Q: A tryptophan sits on one strand of this site, with a histidine beside it. The target is a peptidase inhibitor family I36 protein from Nonomuraea, and the design is an 82-residue minibinder.

The target sequence is MSVGTATLMAAFFLTGNAGVASAQDWLGDCPKGSICAYSGVSGSGKRCNWAGNDANWAGGARPCSFSGKVKSLWNNGNAGNLDDVHLVTCGGAHWALLNGQQEAWTNPTEDPGRGHICIKSHKWFNR

The starting binder is MKFLIKLPVEPDDEEGRKIRDEIIEKAFEEVRGKSDEELLEILLKALEEVVKVLREKGFKIKEPYAEYVDENGKVHPIKIFQ

Folding the sequences together gives this model.
Amino acid sequence: MSVGTATLMAAFFLTGNAGVASAQDWLGDCPKGSICAYSGVSGSGKRCNWAGNDANWAGGARPCSFSGKVKSLWNNGNAGNLDDVHLVTCGGAHWALLNGQQEAWTNPTEDPGRGHICIKSHKWFNR
Amino acid sequence: MKFLIKLPVEPDDEEGRKIRDEIIEKAFEEVRGKSDEELLEILLKALEEVVKVLREKGFKIKEPYAEYVDENGKVHPIKIFQ
């Protein structure tokens, strides 16, 4: 049944494990049990990380100074319970960053070519 | 399976964005106990519902598209609506 009108876009395009030039080692560290965000590609630059949920990356007790210009991400959560991450961008796009996934270069689907993403919040979830 | 899933629908209107968020948030509540394949299915169906509902209500949306990025970083277009 065609709803007759929709081009469904639910995927991610990342150069996650390929990096900018090729399959490249991740440059930054991420504590086990955390989701990490980086101001540079492939884990470079400044890092913010969270063991729990955060409804406002730009604010709260530990604001992430580059939450408006995130360039890479790493879900280094412990495998098992609550090990995937539901991200919401500042523009309201929803992403699922699964356990172990490294996104070497964020590129918002709603604004391709920008090379970074503004992230508002995340929540750990189970499957 | 390790991948990032993006649900990239951006309505021009705040009410449209609220409708999108409600549908997708509910989908994230319904993925409990699901495999990687079932998670992808549920989230893609939620995106399909968002597009359908928004278009029926007359909201303008940017061109929606779907891609799956595998654990090796290769991009696969998803042909859900052809």

How do they meet?

A: All structures and binding changes here are computed, not measured in a lab. The binder's first strand pairs with the target strand carrying His94, Trp95 and Ala96. Its first helix lies against target His94 and Phe125, and its second reaches target Arg127. Each step alters the parent sequence, meaning the best design so far.

Q: Following Lys2Gln, Phe28Glu and Phe81Met, how does the binder compare with the start?

A: It is predicted to bind worse, with no reliable pose. In the parent, Lys2 touches target Gly100, Phe81 has no steady partner, and Phe28 on the first helix rests against target His86, Ala96 and Phe125. A charge probably suits that patch poorly, though the three swaps are not separated.

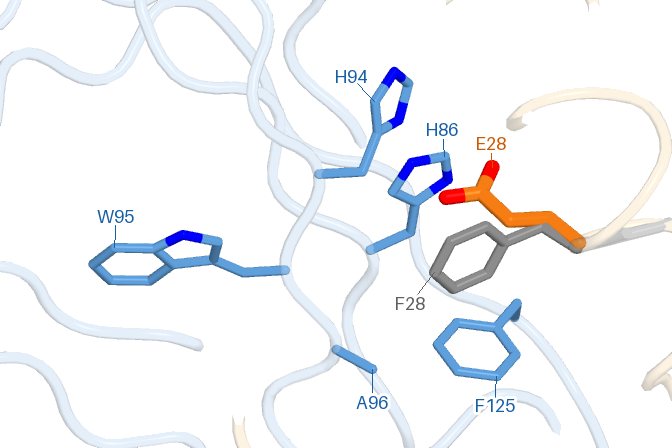
Phe28Glu is shown with the old side chain gray, the new one orange, and target residues including His86, Ala96 and Phe125 blue. These views use one predicted model apiece and draw its polar contacts as dashes; some don't hold up in repeat predictions, and the text doesn't count them.

Q: Does Leu4Met, on the first strand, tend to improve or spoil binding?

A: It tends to improve predicted binding, and it joins the parent sequence. Methionine meets the same target Trp95, Leu97 and Glu103, perhaps fitting them more flexibly. The binder shifts, bringing its Arg32 to target Asn126 and its Val75 to target Glu110, while Lys2 leaves target Gly100.

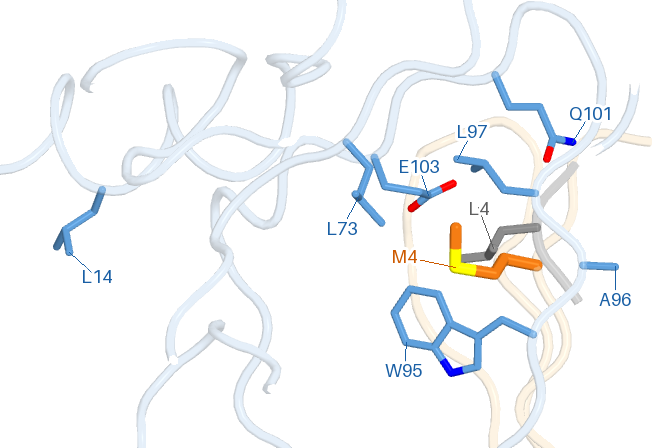
Leu4Met is shown with target Trp95, Leu97 and Glu103.

Q: Does binding rise after Leu39Met, in the second helix?

A: No, it is predicted to fall. Methionine keeps leucine's contacts with target Leu98 and Arg127 and adds Phe125. However, the pose moves and the binder loses touch with target Gln101 and Asn126, which may outweigh the local gain.

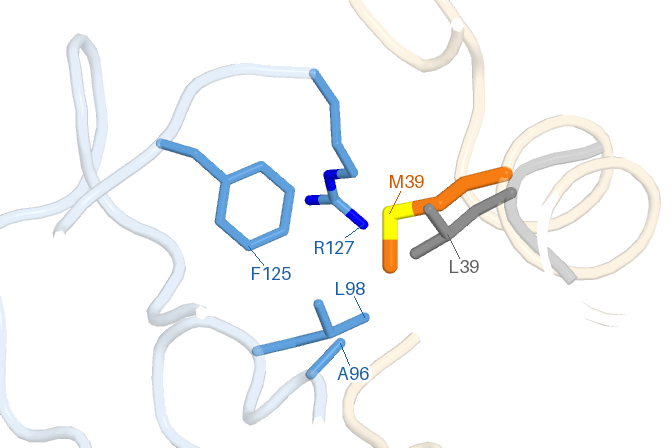
Leu39Met is shown with target Leu98, Phe125 and Arg127.

Q: Does Asp36Thr, in the same helix, impair binding?

A: Yes, modelled binding is impaired. A salt bridge to target Arg127 becomes a hydrogen bond, and the shifted binder loses its Val75 contact with target Glu110. A neutral hydroxyl seems a poor substitute for the negative charge.

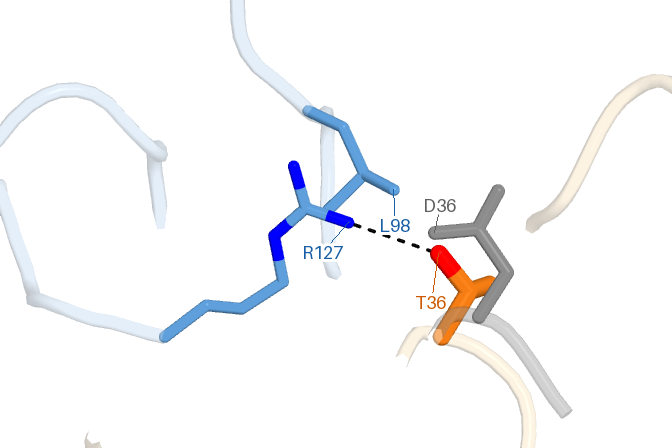
Asp36Thr is shown with target Leu98 and Arg127.

Q: What's Phe28Leu likely to do to binding?

A: Likely diminish it greatly, and the prediction gives no dependable pose. Leucine is still hydrophobic, but it probably cannot cover target His86, Ala96 and Phe125 as the broad, flat ring does.

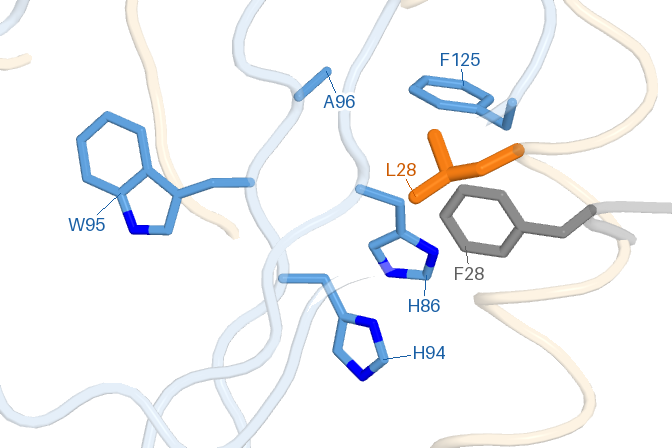
Phe28Leu is shown with target His86, Ala96 and Phe125.

Q: What does Phe28Asp do to affinity?

A: It lowers predicted affinity sharply, again leaving the placement uncertain. Aspartate removes the ring and offers that same largely nonpolar patch a short, charged group that is presumably costly to bury.

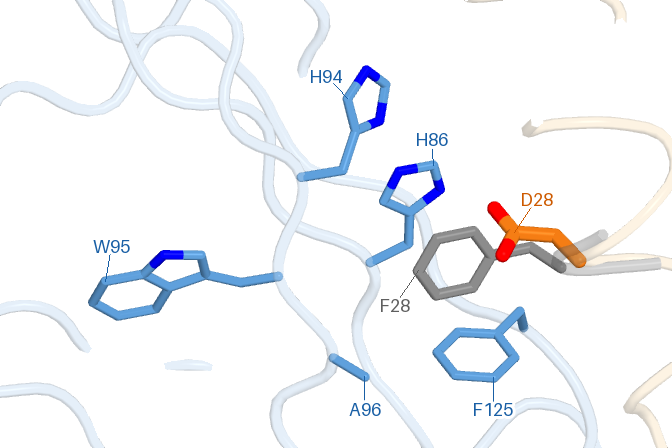
Phe28Asp is shown with target His86, Ala96 and Phe125.

Q: Following Asp21Asn, in the first helix, how does the binder compare with the parent sequence?

A: It is expected to bind worse. Asp21 hydrogen-bonds to target His94, and a neutral amide may be a weaker partner for the histidine. With no trustworthy pose, the fate of that bond is unknown.

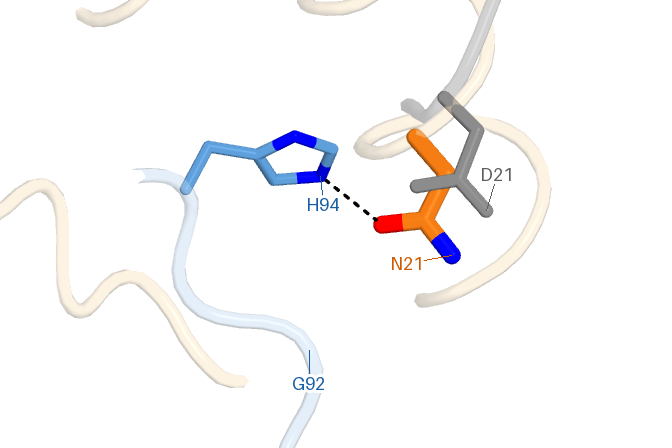
Asp21Asn is shown with target Gly92 and His94.

Q: Does Lys34Arg, in the loop between the helices, tend to help or spoil binding?

A: It tends to spoil it in the prediction, which finds no settled pose. Lys34 only grazes target Arg127 and the swap keeps its charge, so the contacts do not explain the loss.

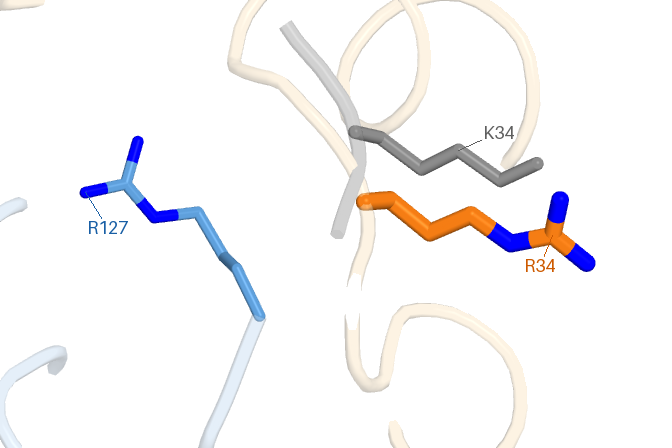
Lys34Arg is shown with target Arg127.

Q: Does binding rise after Asp36Ser?

A: No, computed binding falls, and the binder cannot be placed with confidence. Serine, like threonine, lacks the charge for a salt bridge to target Arg127, which suggests that the charge matters.

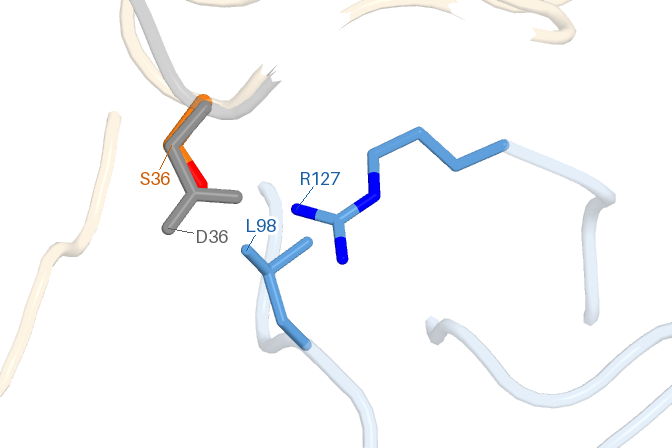
Asp36Ser is shown with target Leu98 and Arg127.

Q: Do Arg20Ser, Asp36Val and Lys52Arg together impair binding?

A: Yes, predicted binding is severely impaired, with no reliable pose. In the parent's helices, Arg20 touches target Gly92 and Lys52 has no steady target contact. Valine cannot replace Asp36's bridge to target Arg127, a plausible cause that this step does not isolate.

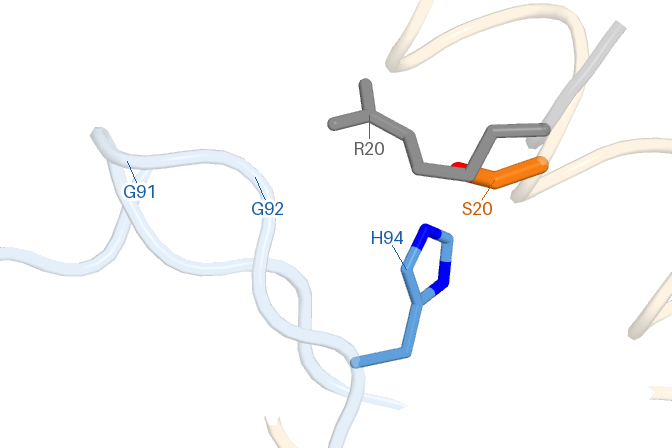
Arg20Ser is shown with target Gly91, Gly92 and His94.

Q: What are Lys2Arg, Lys6Asn and Arg32Ser likely to do?

A: Likely enhance binding greatly, by the prediction, and all three enter the parent sequence. On the first strand, position 2 trades target Gln101 for contact with Trp95 and a salt bridge to Glu103, while position 6 moves from target Trp95 to Ala93. In the loop, Ser32 only brushes target Asn126, where Arg32 rested, and Arg127.

The binder also shifts, gaining a backbone hydrogen bond from Lys34 to target Arg127 and giving up Met4's contact with target Leu97. Binder Val75 and Glu67 leave target Glu110, the latter perhaps easing a repulsion. Arginine's flat, charged tip plausibly suits a tryptophan beside a glutamate, but no single swap can take the credit.

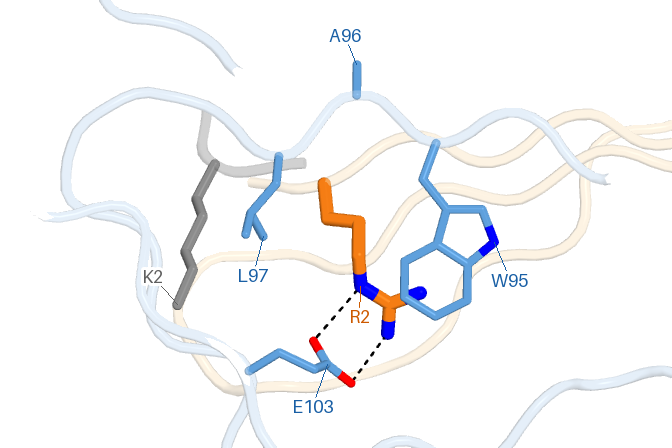
Lys2Arg is shown with target Trp95, Leu97 and Glu103.

Q: What does Ile5Leu do to affinity?

A: It lowers predicted affinity. This strand position now pairs with target His94, rather than Ala96 as at the start, and leucine keeps that backbone bond. The pose shifts, though, and binder Glu29 loses a salt bridge to target Lys123. Isoleucine, branched near the backbone, may steady the strand better.

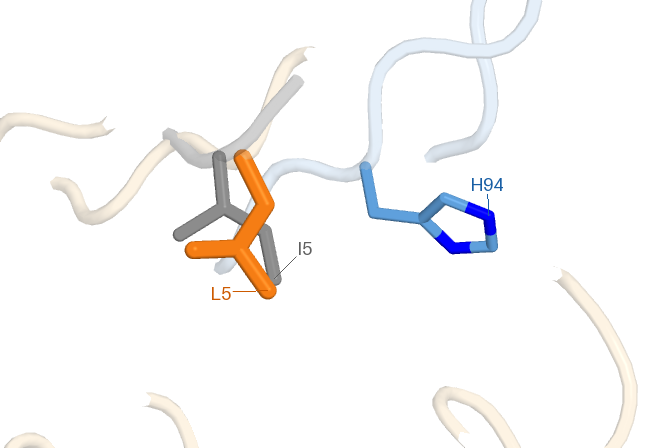
Ile5Leu is shown with target His94.

Q: Following Leu39Met on this newer parent sequence, how does the binder compare?

A: It is predicted to bind far worse. Leucine touches target Phe125 and Arg127, whereas methionine keeps only Arg127. Binder Val31 and Lys34 lose contacts with that arginine, and the Glu29 bridge goes too. Both attempts suggest that leucine's compact shape seats this region better.

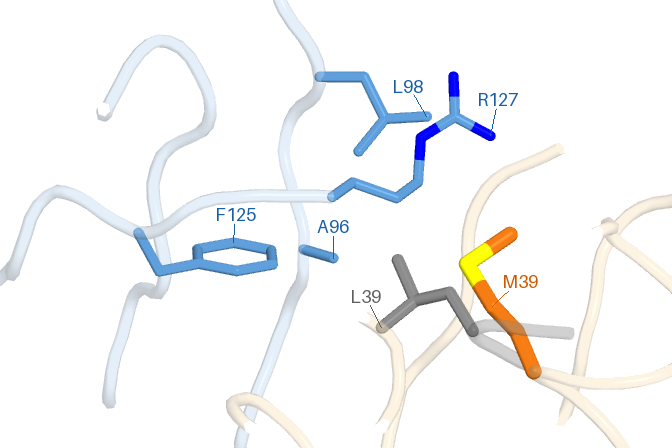
Leu39Met is shown with target Leu98, Phe125 and Arg127.

Q: Does Phe28Tyr tend to improve or spoil binding?

A: It tends to spoil modelled binding. The ring still meets target His86, Ala96 and Phe125, but binder Glu29 loses target Lys123. The loss is milder than with leucine or aspartate on the earlier parent, so the ring seems valuable and the added hydroxyl awkward.

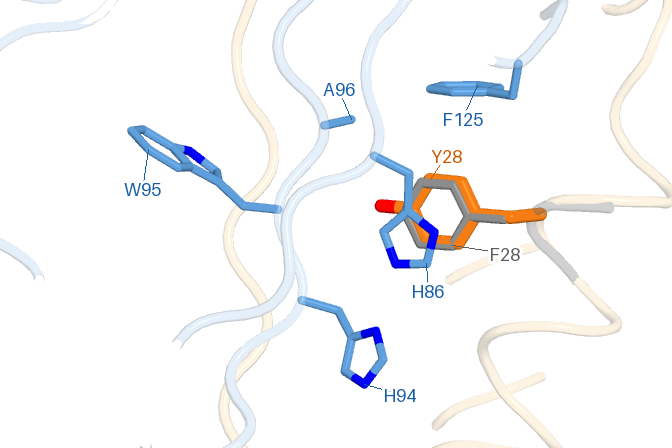
Phe28Tyr is shown with target His86, Ala96 and Phe125.

Q: Does binding rise after Met4Leu, which restores the starting residue?

A: No, predicted binding falls steeply. Methionine lies against target Trp95, while leucine only skims it and His94, and in the shifted pose binder Leu39 leaves target Arg127. The longer, unbranched chain probably reaches the tryptophan better.

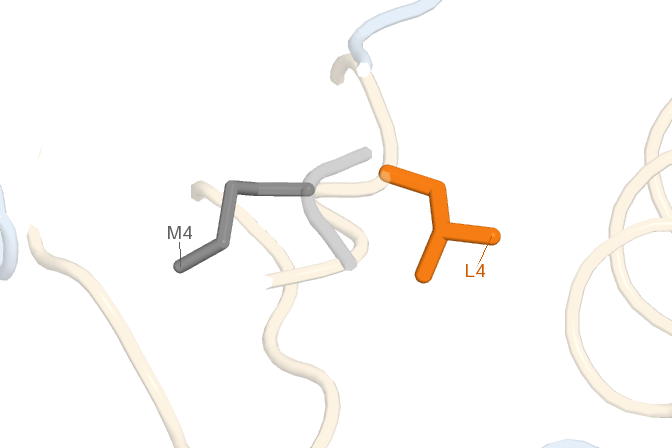
Met4Leu is shown with no target residue near enough to draw.

Q: Does Met4Leu combined with Ile5Tyr and Asn6Lys impair binding?

A: Yes, computed binding is badly impaired, and no dependable pose emerges. These consecutive strand residues meet target Trp95, His94 and Ala93 in the parent. Met4Leu alone is already costly, so the part played by the other two is unclear.

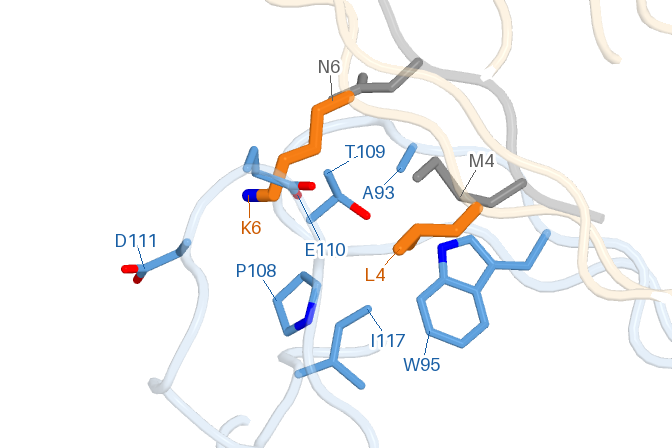
Asn6Lys and Met4Leu are shown with target Ala93, Trp95 and Thr109.

Q: What's Val50Ala, in the second helix, likely to do?

A: Likely enhance binding greatly, according to the prediction, so the parent sequence takes it up. Neither residue has a steady target contact, so the contacts do not explain the gain. A smaller side chain might let the binder's fold settle differently, but that is conjecture.

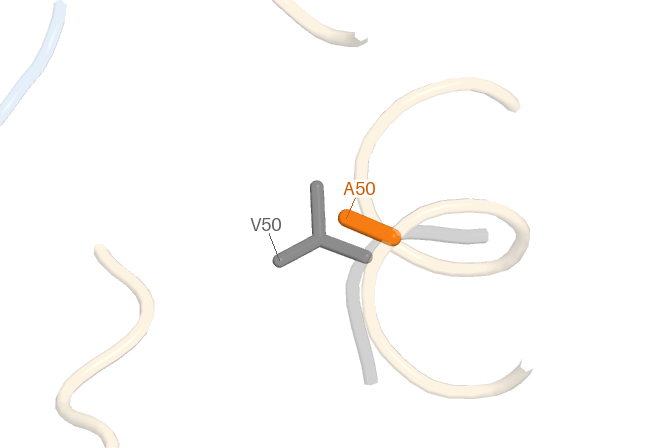
Val50Ala is shown with no target residue near enough to draw.

Q: What does Val31Ala, in the loop, do to affinity?

A: It lowers expected affinity sharply. Valine rests on target Phe125 and Arg127, while alanine scarcely reaches Asn126. The binder gains contacts from Ser32 to target Asn126 and from Met4 to target Thr109, but loses Met4's contact with target Ala93, the Glu29 bridge and Lys34's backbone bond. Valine's bulk seems to anchor the loop.

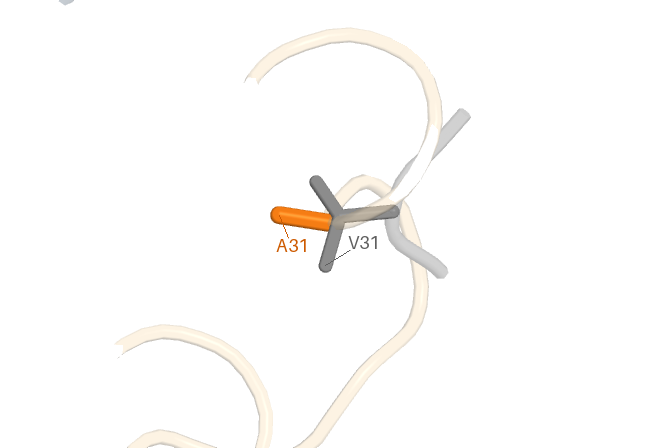
Val31Ala is shown with no target residue near enough to draw.

Q: Following Phe3Val, on the first strand, how does the binder compare with the parent sequence?

A: It is predicted to bind far worse. The backbone bond to target Ala96 survives, but the packing against Ala96 and Leu98 disappears, as do binder Glu29's bridge and Lys34's backbone bond. Strand pairing apparently needs support from a large side chain here.

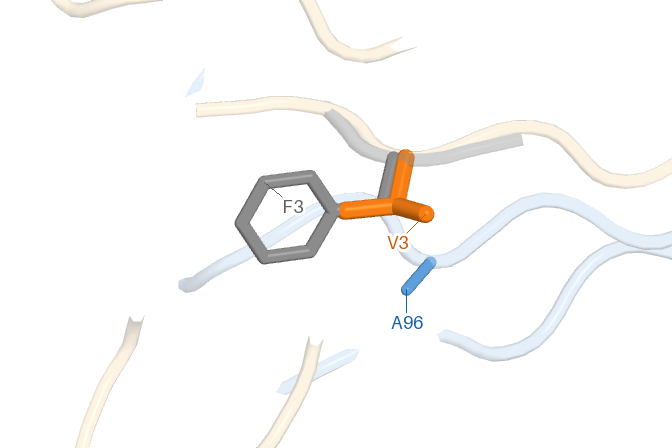
Phe3Val is shown with target Ala96.

Q: Which design is best overall?

A: The one carrying Lys2Arg, Leu4Met, Lys6Asn, Arg32Ser and Val50Ala. It is predicted to bind far better than the start, with a confidently modelled interface.

Its sequence is MRFMINLPVEPDDEEGRKIRDEIIEKAFEEVSGKSDEELLEILLKALEEAVKVLREKGFKIKEPYAEYVDENGKVHPIKIFQ

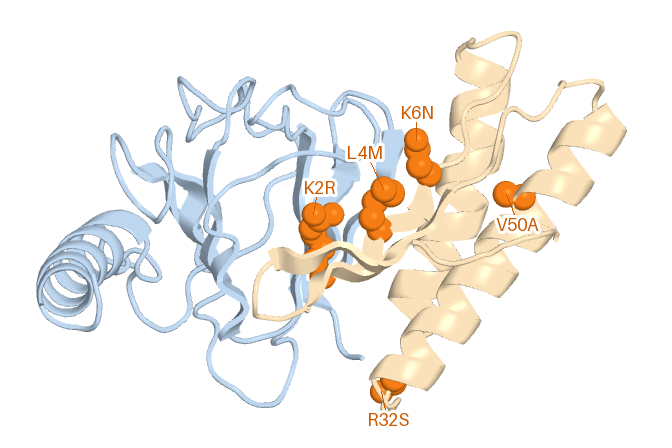
The whole final complex shows the target in pale blue, the binder in pale orange, and side chains that differ from the start as orange spheres.

Q: What does this target want from a binder?

A: The predictions favor a strand that pairs with the backbone of target His94, Ala96 and Leu98. It should carry a large ring at Phe3, a flexible Met4 against target Trp95, and Ile5. Arg2, which reaches target Trp95 and Glu103, is favored as a group with Asn6 and Ser32.

On the first helix, they favor a plain phenyl ring at Phe28 against target His86, Ala96 and Phe125, and an acidic Asp21 for target His94. Binder Glu29's bridge to target Lys123 vanishes in several poorer variants, though no swap tests it directly. Around target Phe125 and Arg127, they favor branched, hydrophobic Val31 and Leu39, Lys34 in the loop, and a negative Asp36. Away from the interface, the small Ala50 is preferred to valine.

The changes to avoid are neutralizing binder Asp21 or Asp36 and shrinking Phe3, Phe28 or Val31. Even conservative swaps such as Met4Leu, Ile5Leu, Phe28Tyr, Lys34Arg and Leu39Met are predicted to weaken binding.